The target is mitosis protein Dim1 from Hamiltosporidium.

Target sequence (its residues carry no prefix): MENSILELKNSSEINQKIKNENKKLVVINFGHTDTFLYQHYNEIFKDLKFKLSLFIDFYNCQIPNVRELIQNLDLYDDVNIMCFYRQKHIKIDFSTGNNTKINFYIKSKEELIDIFTLMFKEAVKGKNIVLIPTDHTYNKFSEIN

Starting antibody Fv (heavy chain H:, light chain L:, each numbered sequentially): VH: QVQLQESGPGLVAPSQSLSITCTVSGFSLTNYDVNWVRQPPGKGLEWLGMIDEDGSTGYNSALKSRLSISKDNSKSQVFLKMNSLHTDDTARYYCAREDSNSFDYWGQGTTLTVSS VL: DIVLTQSPASLSASVGETVTITCRASGNIGLRVAWYQQKQGKSPQLLVYYMDILADGVPSRFSGSGSGTQYSLKINSLQPEDFGSYYCQHLSDYSSTFGGGTKLEIK

A model of the two together, with the target as the first chain:
Amino acid sequence: MENSILELKNSSEINQKIKNENKKLVVINFGHTDTFLYQHYNEIFKDLKFKLSLFIDFYNCQIPNVRELIQNLDLYDDVNIMCFYRQKHIKIDFSTGNNTKINFYIKSKEELIDIFTLMFKEAVKGKNIVLIPTDHTYNKFSEIN
Amino acid sequence: QVQLQESGPGLVAPSQSLSITCTVSGFSLTNYDVNWVRQPPGKGLEWLGMIDEDGSTGYNSALKSRLSISKDNSKSQVFLKMNSLHTDDTARYYCAREDSNSFDYWGQGTTLTVSS
Amino acid sequence: DIVLTQSPASLSASVGETVTITCRASGNIGLRVAWYQQKQGKSPQLLVYYMDILADGVPSRFSGSGSGTQYSLKINSLQPEDFGSYYCQHLSDYSSTFGGGTKLEIK
């Protein structure tokens, strides 16, 4: 039995998944295998991929395998969770100045479910930037773990 | 193909116990929650309980004292047990897979008649 | 526990009409509402989940809406194959409840 998140190994595979998916939100965890945050989101995605499979697909991607994408996707953080819908990058606005990705620690699986559900619903309406309500807050300086 | 199939005794006397088996295929019980629902003849749907991927359970509060749900992941089977049967427990019993806060696949159901 | 009150209990309408079925929750249930269609002698089938997302293969004449405690399923341009019973549902982590159902009859 395999409960694993499919790893996209190059930019061609990423483009194929984004291009060929017309109904679901595509969520990609860009990072490095040995980092805490990458593995944290990988474990959450393993749980969520069966709970949200009607409208979301989850993937992993090792940044060393897609060095040509680093500048264009701003892949300079320890974790870079990015959402795509119908070939468009759907930006995530946490009211912190970063509106392209999740690049910080979110502990709550339930909060992530709410975030991704909102991302999907707004993307279906044609939004390219989704404002996350203030009760979903992150402050990098407040997280010790 | 995702499938769920219920099997049970059909006819049971009052005060005895019911055991119904839901056999699943096309998905793993370690990945999906399974729920039980019944429908008395001519009436609506009534949720009975569920078992999650880790084996944790939840039950309809009105029936909780009589219900037990368990599973065997290796056999792809979920079990519903109900004690102290009444004629009011006569219904069609369904199992259903949970995905995205909804039940996306249902079995065909199996009919239980409780009659003396 | 959350109670779902569904109305009307039954309804007759002609082909081509628009109908609305409502579901009232005893407390705020947010987006965690689903709708099912059950044709006579068959298992329920998912129509709508997360309040307003159509399940795959469901015709666009179906739509869900609502917020807080008031939810609706709307069927535009009613077709003969739409007759049957309809149920709303709320699902939380370890609990669920169904509305009482609405029987839709086509003239």

The structures and the effects of every mutation described here come from computational prediction and have not been measured.

H:Y32L + H:D33V + L:Y50E is predicted to destabilize the complex severely. In the parent, H:Tyr32 rests against Phe50, H:Asp33 forms a salt bridge with Lys51, and L:Tyr50 lies on Phe55 and Thr117. The variant gives up both rings and that charge pair, and has no reliable docking position. The starting design remains the parent.

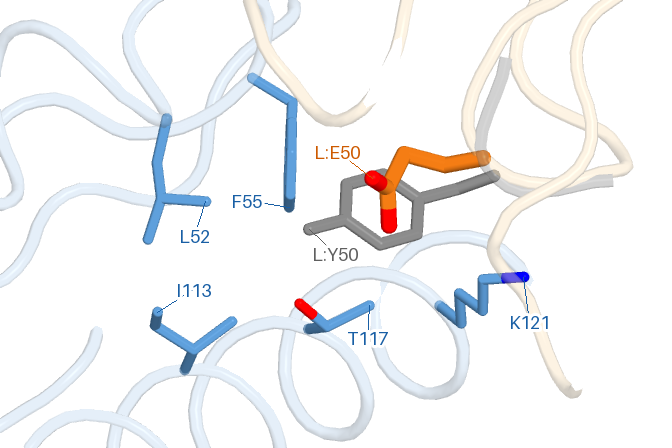
L:Y50E overlaid on the parent's pose near Phe55, Thr117 and Lys121, with the old side chain gray, the new one orange and target residues blue. Here and below, any dashes link polar atoms that lie close in one sampled model; the text follows the consensus of the predictions, so the two can differ.

With H:N31S + H:S100M + H:S102G, predicted stability falls sharply. H:Asn31 normally touches Phe50, while H:Ser102 only grazes Leu54. H:Ser100, in CDR-H3, hydrogen-bonds to the Lys51 backbone and nestles against Leu54 and Phe55. Methionine has no hydroxyl and may be too long for that spot, although the model cannot place the variant well enough to show this.

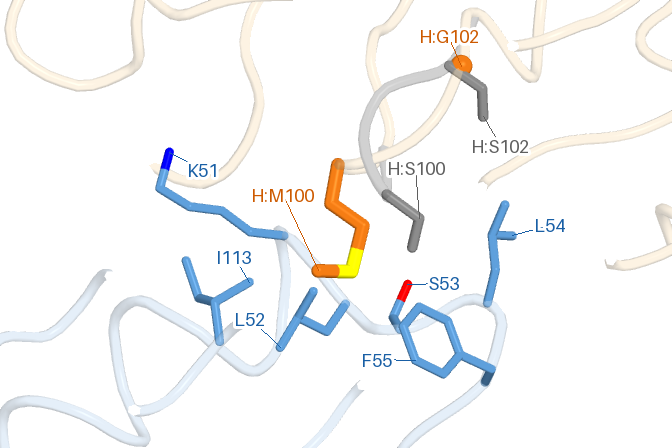
H:S100M and H:S102G overlaid on the parent's pose beside the target stretch from Lys51 to Phe55.

H:S28M + H:N31L + H:Y32V is also predicted to be strongly destabilizing. All lie in CDR-H1, where H:Ser28 has no lasting contact but H:Asn31 and H:Tyr32 both meet Phe50. No dependable pose emerges, which suggests that aliphatic side chains do not automatically suit this aromatic partner.

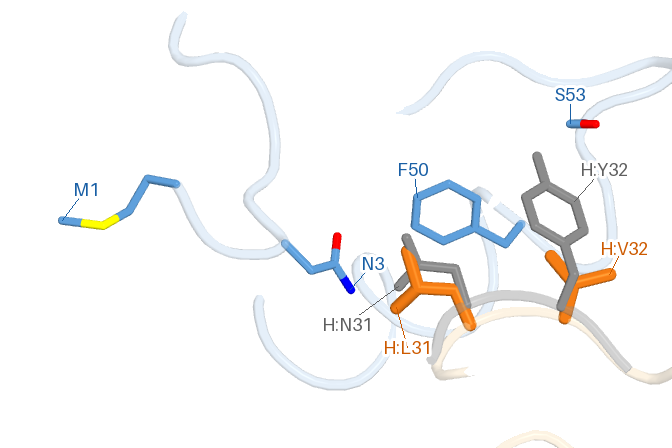
H:N31L and H:Y32V with Asn3, Phe50 and Ser53.

H:S100G + L:R32Y brings a large predicted loss of stability and leaves the binding mode uncertain. Glycine removes the H:Ser100 side chain from beside Leu54 and Phe55 and may loosen the loop. Tyrosine removes a positive charge at the edge of Asp114, which L:Arg32 only brushes in the parent.

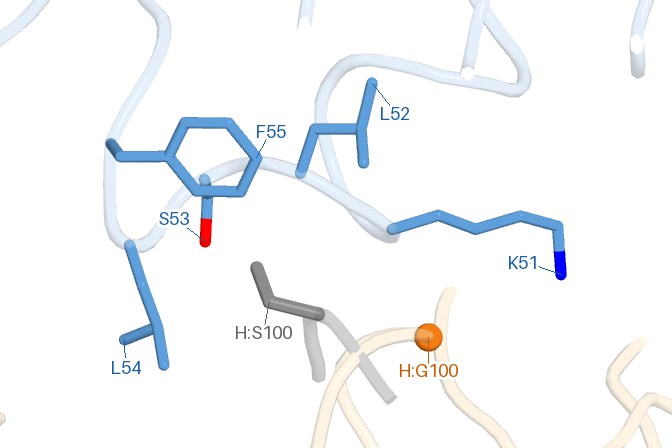
H:S100G overlaid on the parent's pose next to Lys51, Leu54 and Phe55.

For H:N31D + H:D52S + H:S100M, the prediction is a far less stable complex with no settled arrangement. H:Asp52 has no regular partner on the target, and aspartate keeps roughly the shape of H:Asn31 at Phe50. That makes methionine in place of the hydrogen-bonding H:Ser100 the leading suspect.

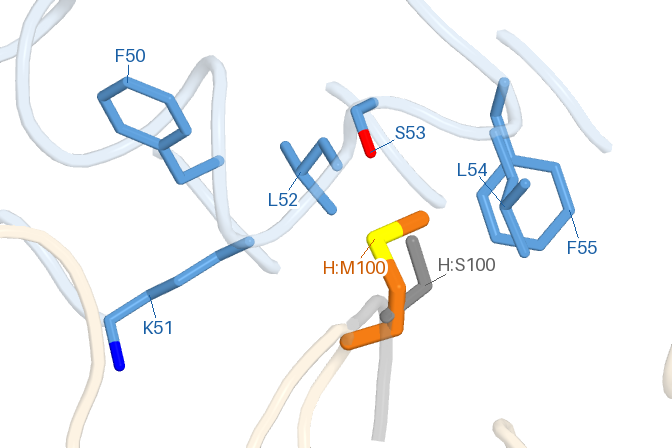
H:S100M with the target segment from Phe50 to Phe55.

H:N101F + L:G30K is predicted to stabilize the complex greatly. Neither original residue holds a steady contact. Now H:Phe101 puts its ring against the hydrophobic Ile113, and L:Lys30 forms a salt bridge with Asp114. Nearby, L:Arg32 gains salt bridges to Glu110 and Asp114. H:Ser100 trades a hydrogen bond to the Lys51 backbone for one to the Leu54 backbone, keeping its main-chain link to Lys51, and L:Leu31 leaves Lys121.

Hydrophobic cover for Ile113 and positive charge for the neighboring acids both make chemical sense, but their shares of the gain cannot be separated. This variant becomes the parent.

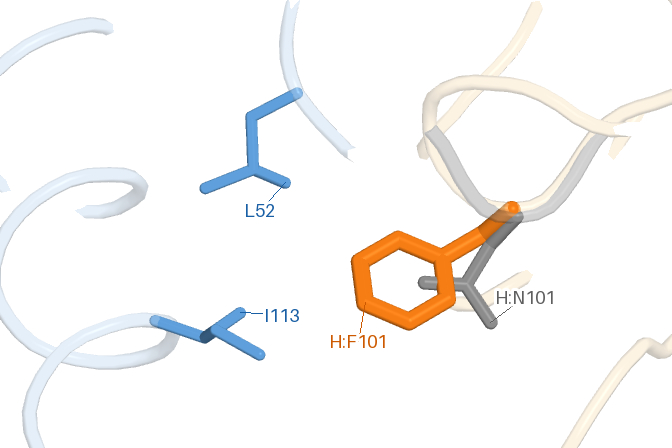
H:N101F with Leu52 and Ile113.

H:S100L + H:D104S + L:Y50K is predicted to weaken the new parent's complex drastically, leaving no trustworthy pose. H:Asp104 only skims Leu54, but leucine puts bulk where H:Ser100 bonds to the target backbone. Lysine replaces the L:Tyr50 ring, which here lies along Thr117 and Lys121, and may be repelled by the latter.

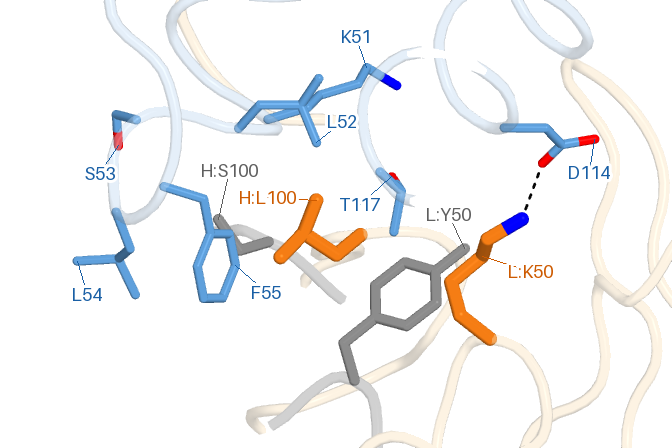
H:S100L and L:Y50K with Lys51, Leu54, Phe55 and Thr117.

A steep drop in predicted stability follows H:N31T + H:D99L + L:I53Y. H:Asp99 hydrogen-bonds to both the side chain and backbone of Ser53, which a leucine side chain cannot do. Tyrosine may crowd the site L:Ile53 occupies against Phe55 and Phe120, and threonine alters a Phe50 contact. With the docking unresolved, any of these could contribute.

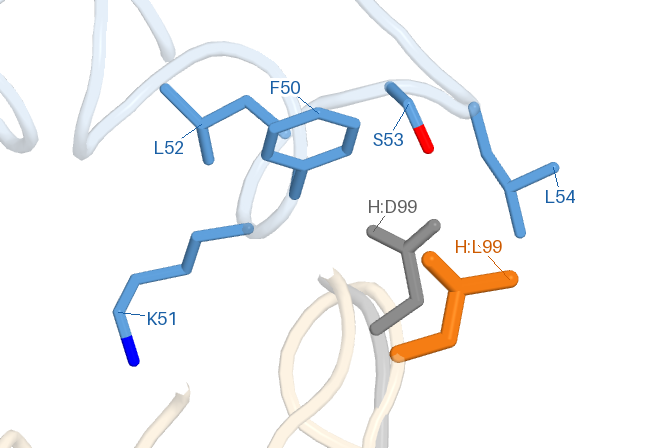
H:D99L with Ser53, Leu54 and neighboring target residues.

H:N31D + H:S100M is predicted to destabilize the complex heavily, and again no clear binding mode is found. The change beside Phe50 preserves size, whereas methionine removes the small polar side chain fitted against Leu54 and Phe55. Position H:100 looks the likelier cause.

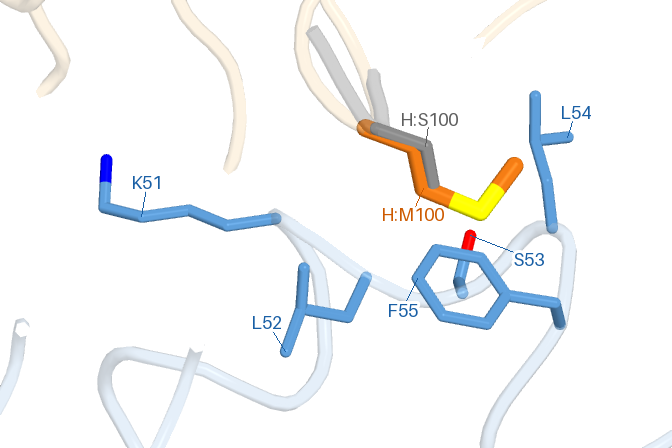
H:S100M overlaid on the parent's pose alongside Lys51, Leu54 and Phe55.

H:F27R + L:Y49W + L:Y50D yields a much less stable predicted complex that the model cannot position reliably. The framework residue L:Tyr49 sits on Leu54 and Phe55 and hydrogen-bonds to the Leu54 backbone, and tryptophan may be too large there. Aspartate strips away the L:Tyr50 ring. H:Phe27 has no steady target contact but may help shape CDR-H1.

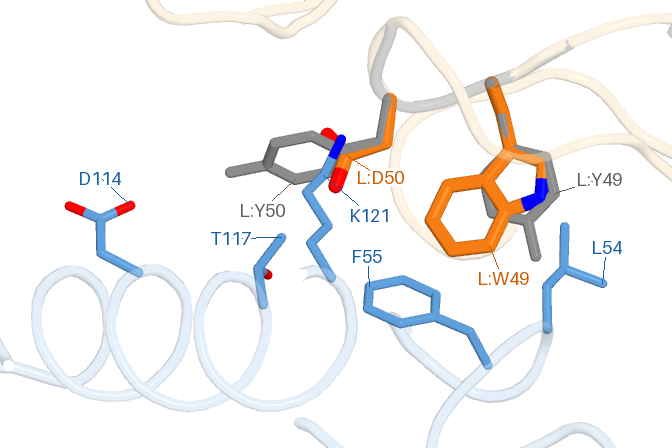
L:Y50D and L:Y49W overlaid on the parent's pose near Leu54, Phe55, Thr117 and Lys121.

H:N31D + L:K30W is predicted to destabilize the complex, though less severely. H:Asp31 still touches Phe50. L:Trp30 lies against Glu143 and Ile144, but the lysine's salt bridge to Asp114 is gone, as is the one from L:Arg32 to Glu110. H:Glu53 also moves away from the like-charged Asp47. The new packing and eased repulsion apparently fail to repay the lost charge pairs.

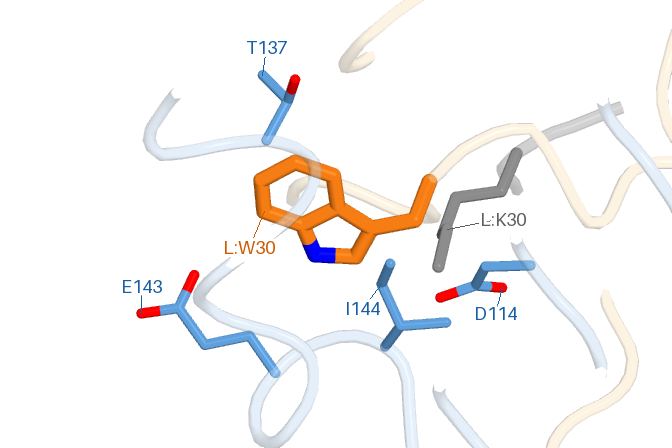
L:K30W with Asp114, Glu143 and Ile144.

H:N31D + L:Y49F + L:D93E is predicted to stabilize the complex. H:Asp31 keeps the Phe50 contact, and L:Glu93 stays near the like-charged Glu110, as the aspartate did. L:Phe49 retains the packing on Leu54 and Phe55 without the tyrosine's hydrogen bond, so that bond seems dispensable. The contacts do not explain the gain.

All three mutations carry forward into the new parent. Since H:N31D is tolerated here, H:S100M looks more strongly responsible for the earlier losses in which they were paired.

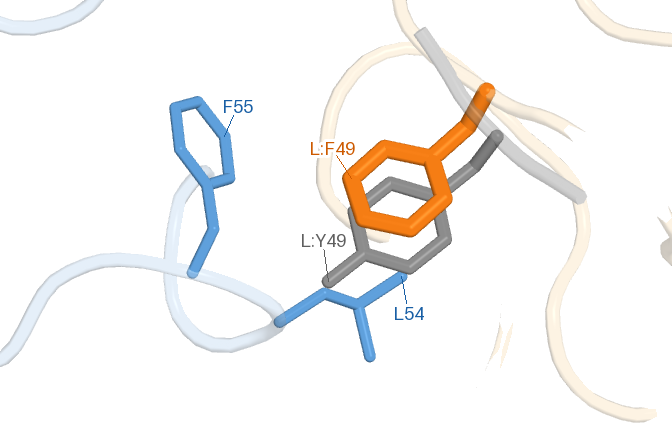
L:Y49F with Leu54 and Phe55.

Predicted stability collapses with H:Y32F + H:S100G + L:R32S, and the pose becomes indeterminate. Phenylalanine keeps a ring for Phe50, but serine cannot maintain the L:Arg32 salt bridge to Asp114, and glycine deletes the H:Ser100 side chain. Both smaller and larger replacements at H:100 have now accompanied large losses, hinting at a need for a small polar group.

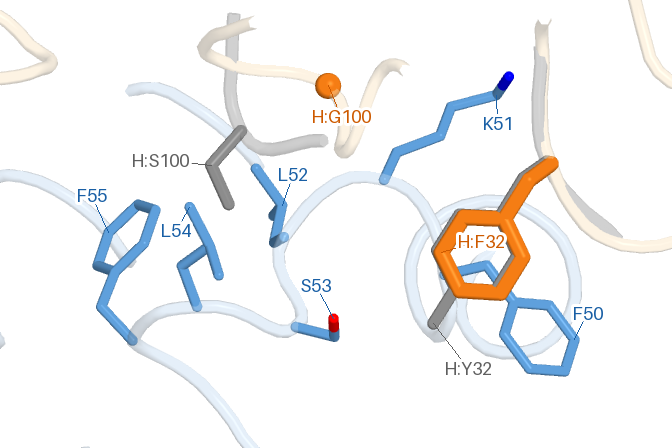
H:S100G and H:Y32F overlaid on the parent's pose by Phe50, Lys51, Leu54 and Phe55.

H:D99V + H:F101W + L:D56N is predicted to be deeply destabilizing. Valine lacks the carboxylate that H:Asp99 offers Ser53, and asparagine lacks the charge that pairs L:Asp56 with Lys23. Tryptophan enlarges the ring facing Ile113, but without a credible docked structure its fit cannot be judged.

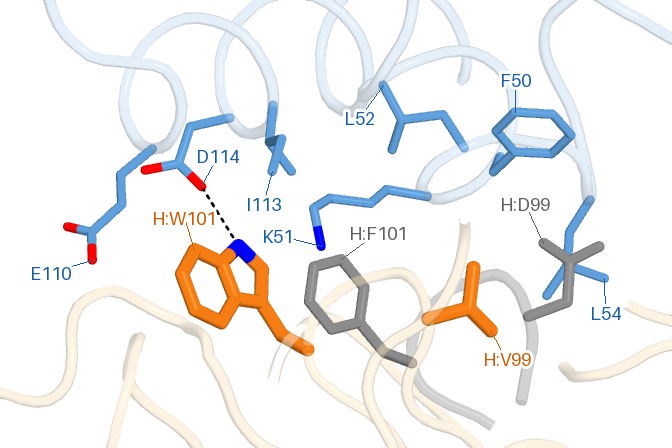
H:D99V and H:F101W with Lys51, Leu54, Ile113 and Asp114.

The combination H:D31I + L:Y50K is predicted to cost the complex much of its stability, and the antibody finds no well-defined position. Isoleucine puts a branched nonpolar group beside Phe50, where asparagine and aspartate both fit. Lysine again removes the ring that lies along Thr117 and Lys121.

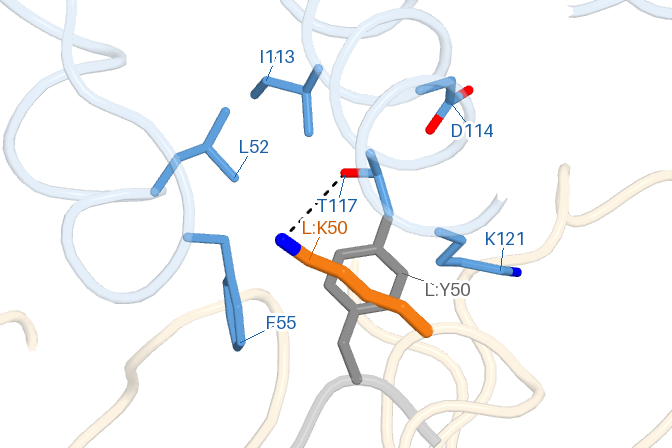
L:Y50K with Phe55, Thr117 and Lys121.

H:Y32W + H:E53D + L:Y50I likewise is predicted to destabilize the complex greatly, with no convincing pose. Tryptophan adds bulk at Phe50, and aspartate shortens the reach of H:Glu53 toward its salt-bridge partner Lys51. Acidic, basic and aliphatic replacements of L:Tyr50 have now all accompanied large losses. This points to a need for the ring itself, although the position is never changed alone.

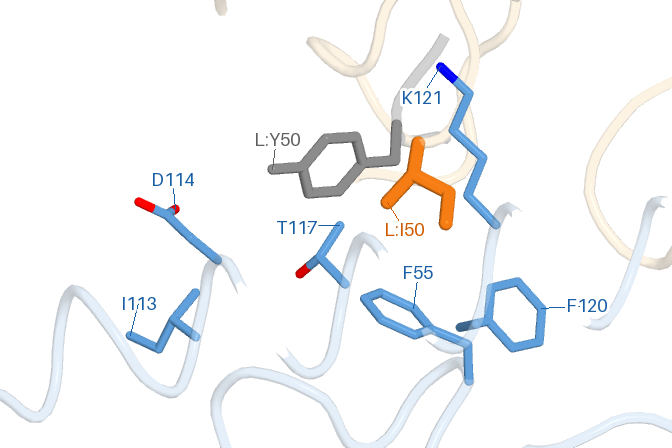
L:Y50I with Phe55, Thr117, Phe120 and Lys121.

With H:T30I + H:D31N + L:L31G, the complex is predicted to become more stable. The restored H:Asn31 touches Phe50 just as the aspartate did, and positions H:30 and L:31 have no steady target contact before or after. L:Ile53 gains a contact with Lys121. The benefit may come indirectly through loop shape, as the contacts explain little. These mutations are kept.

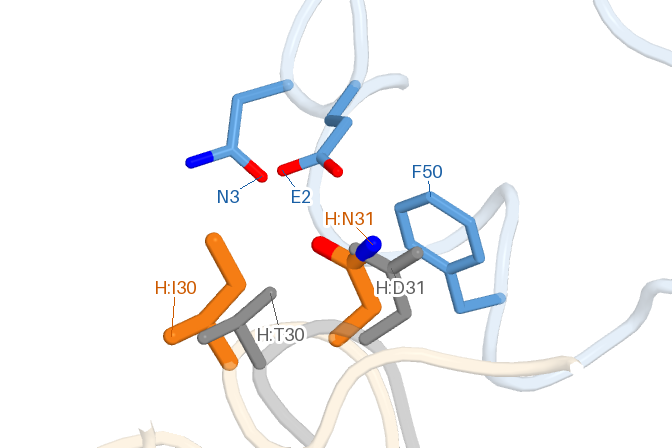
H:D31N and H:T30I with Glu2, Asn3 and Phe50.

That variant is the best overall, with a confidently modelled interface and far greater predicted stability than the start. It carries H:T30I + H:N101F + L:G30K + L:L31G + L:Y49F + L:D93E.

Final sequence: VH: QVQLQESGPGLVAPSQSLSITCTVSGFSLINYDVNWVRQPPGKGLEWLGMIDEDGSTGYNSALKSRLSISKDNSKSQVFLKMNSLHTDDTARYYCAREDSFSFDYWGQGTTLTVSS VL: DIVLTQSPASLSASVGETVTITCRASGNIKGRVAWYQQKQGKSPQLLVFYMDILADGVPSRFSGSGSGTQYSLKINSLQPEDFGSYYCQHLSEYSSTFGGGTKLEIK

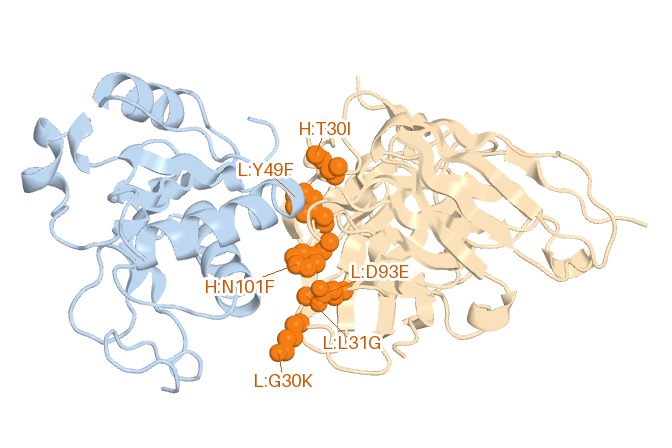
The final complex, with the target pale blue, the antibody pale orange and side chains that differ from the start as orange spheres.

The predictions favor a binder that grips the target's Phe50 to Phe55 stretch with both hydrogen bonds and close packing. That means a small polar serine at H:100 against the target backbone, an aspartate at H:99 for Ser53, and an aromatic ring at L:49 over Leu54 and Phe55, where phenylalanine suffices. Phe50 is served by tyrosine at H:32 and asparagine or aspartate at H:31. Along the helix from Glu110 to Lys121, the favored residues are phenylalanine at H:101 on Ile113, tyrosine at L:50 on Thr117 and Lys121, and isoleucine at L:53 by Phe120.

Complementary charges surround this core. H:Asp33 and H:Glu53 pair with Lys51, L:Asp52 with Lys121, L:Asp56 with Lys23, and L:Arg32 with Glu110 and Asp114. Lysine at L:30 also appears to suit that acidic patch, though its own salt bridge is not among the final model's contacts.

The predictions argue against replacing H:Ser100 or L:Tyr50, making H:99 hydrophobic, or removing positive charge near Asp114, with the caution that every mutation was assessed alongside others. The gains came from adding contacts at unused positions and from changes that left the core packing intact.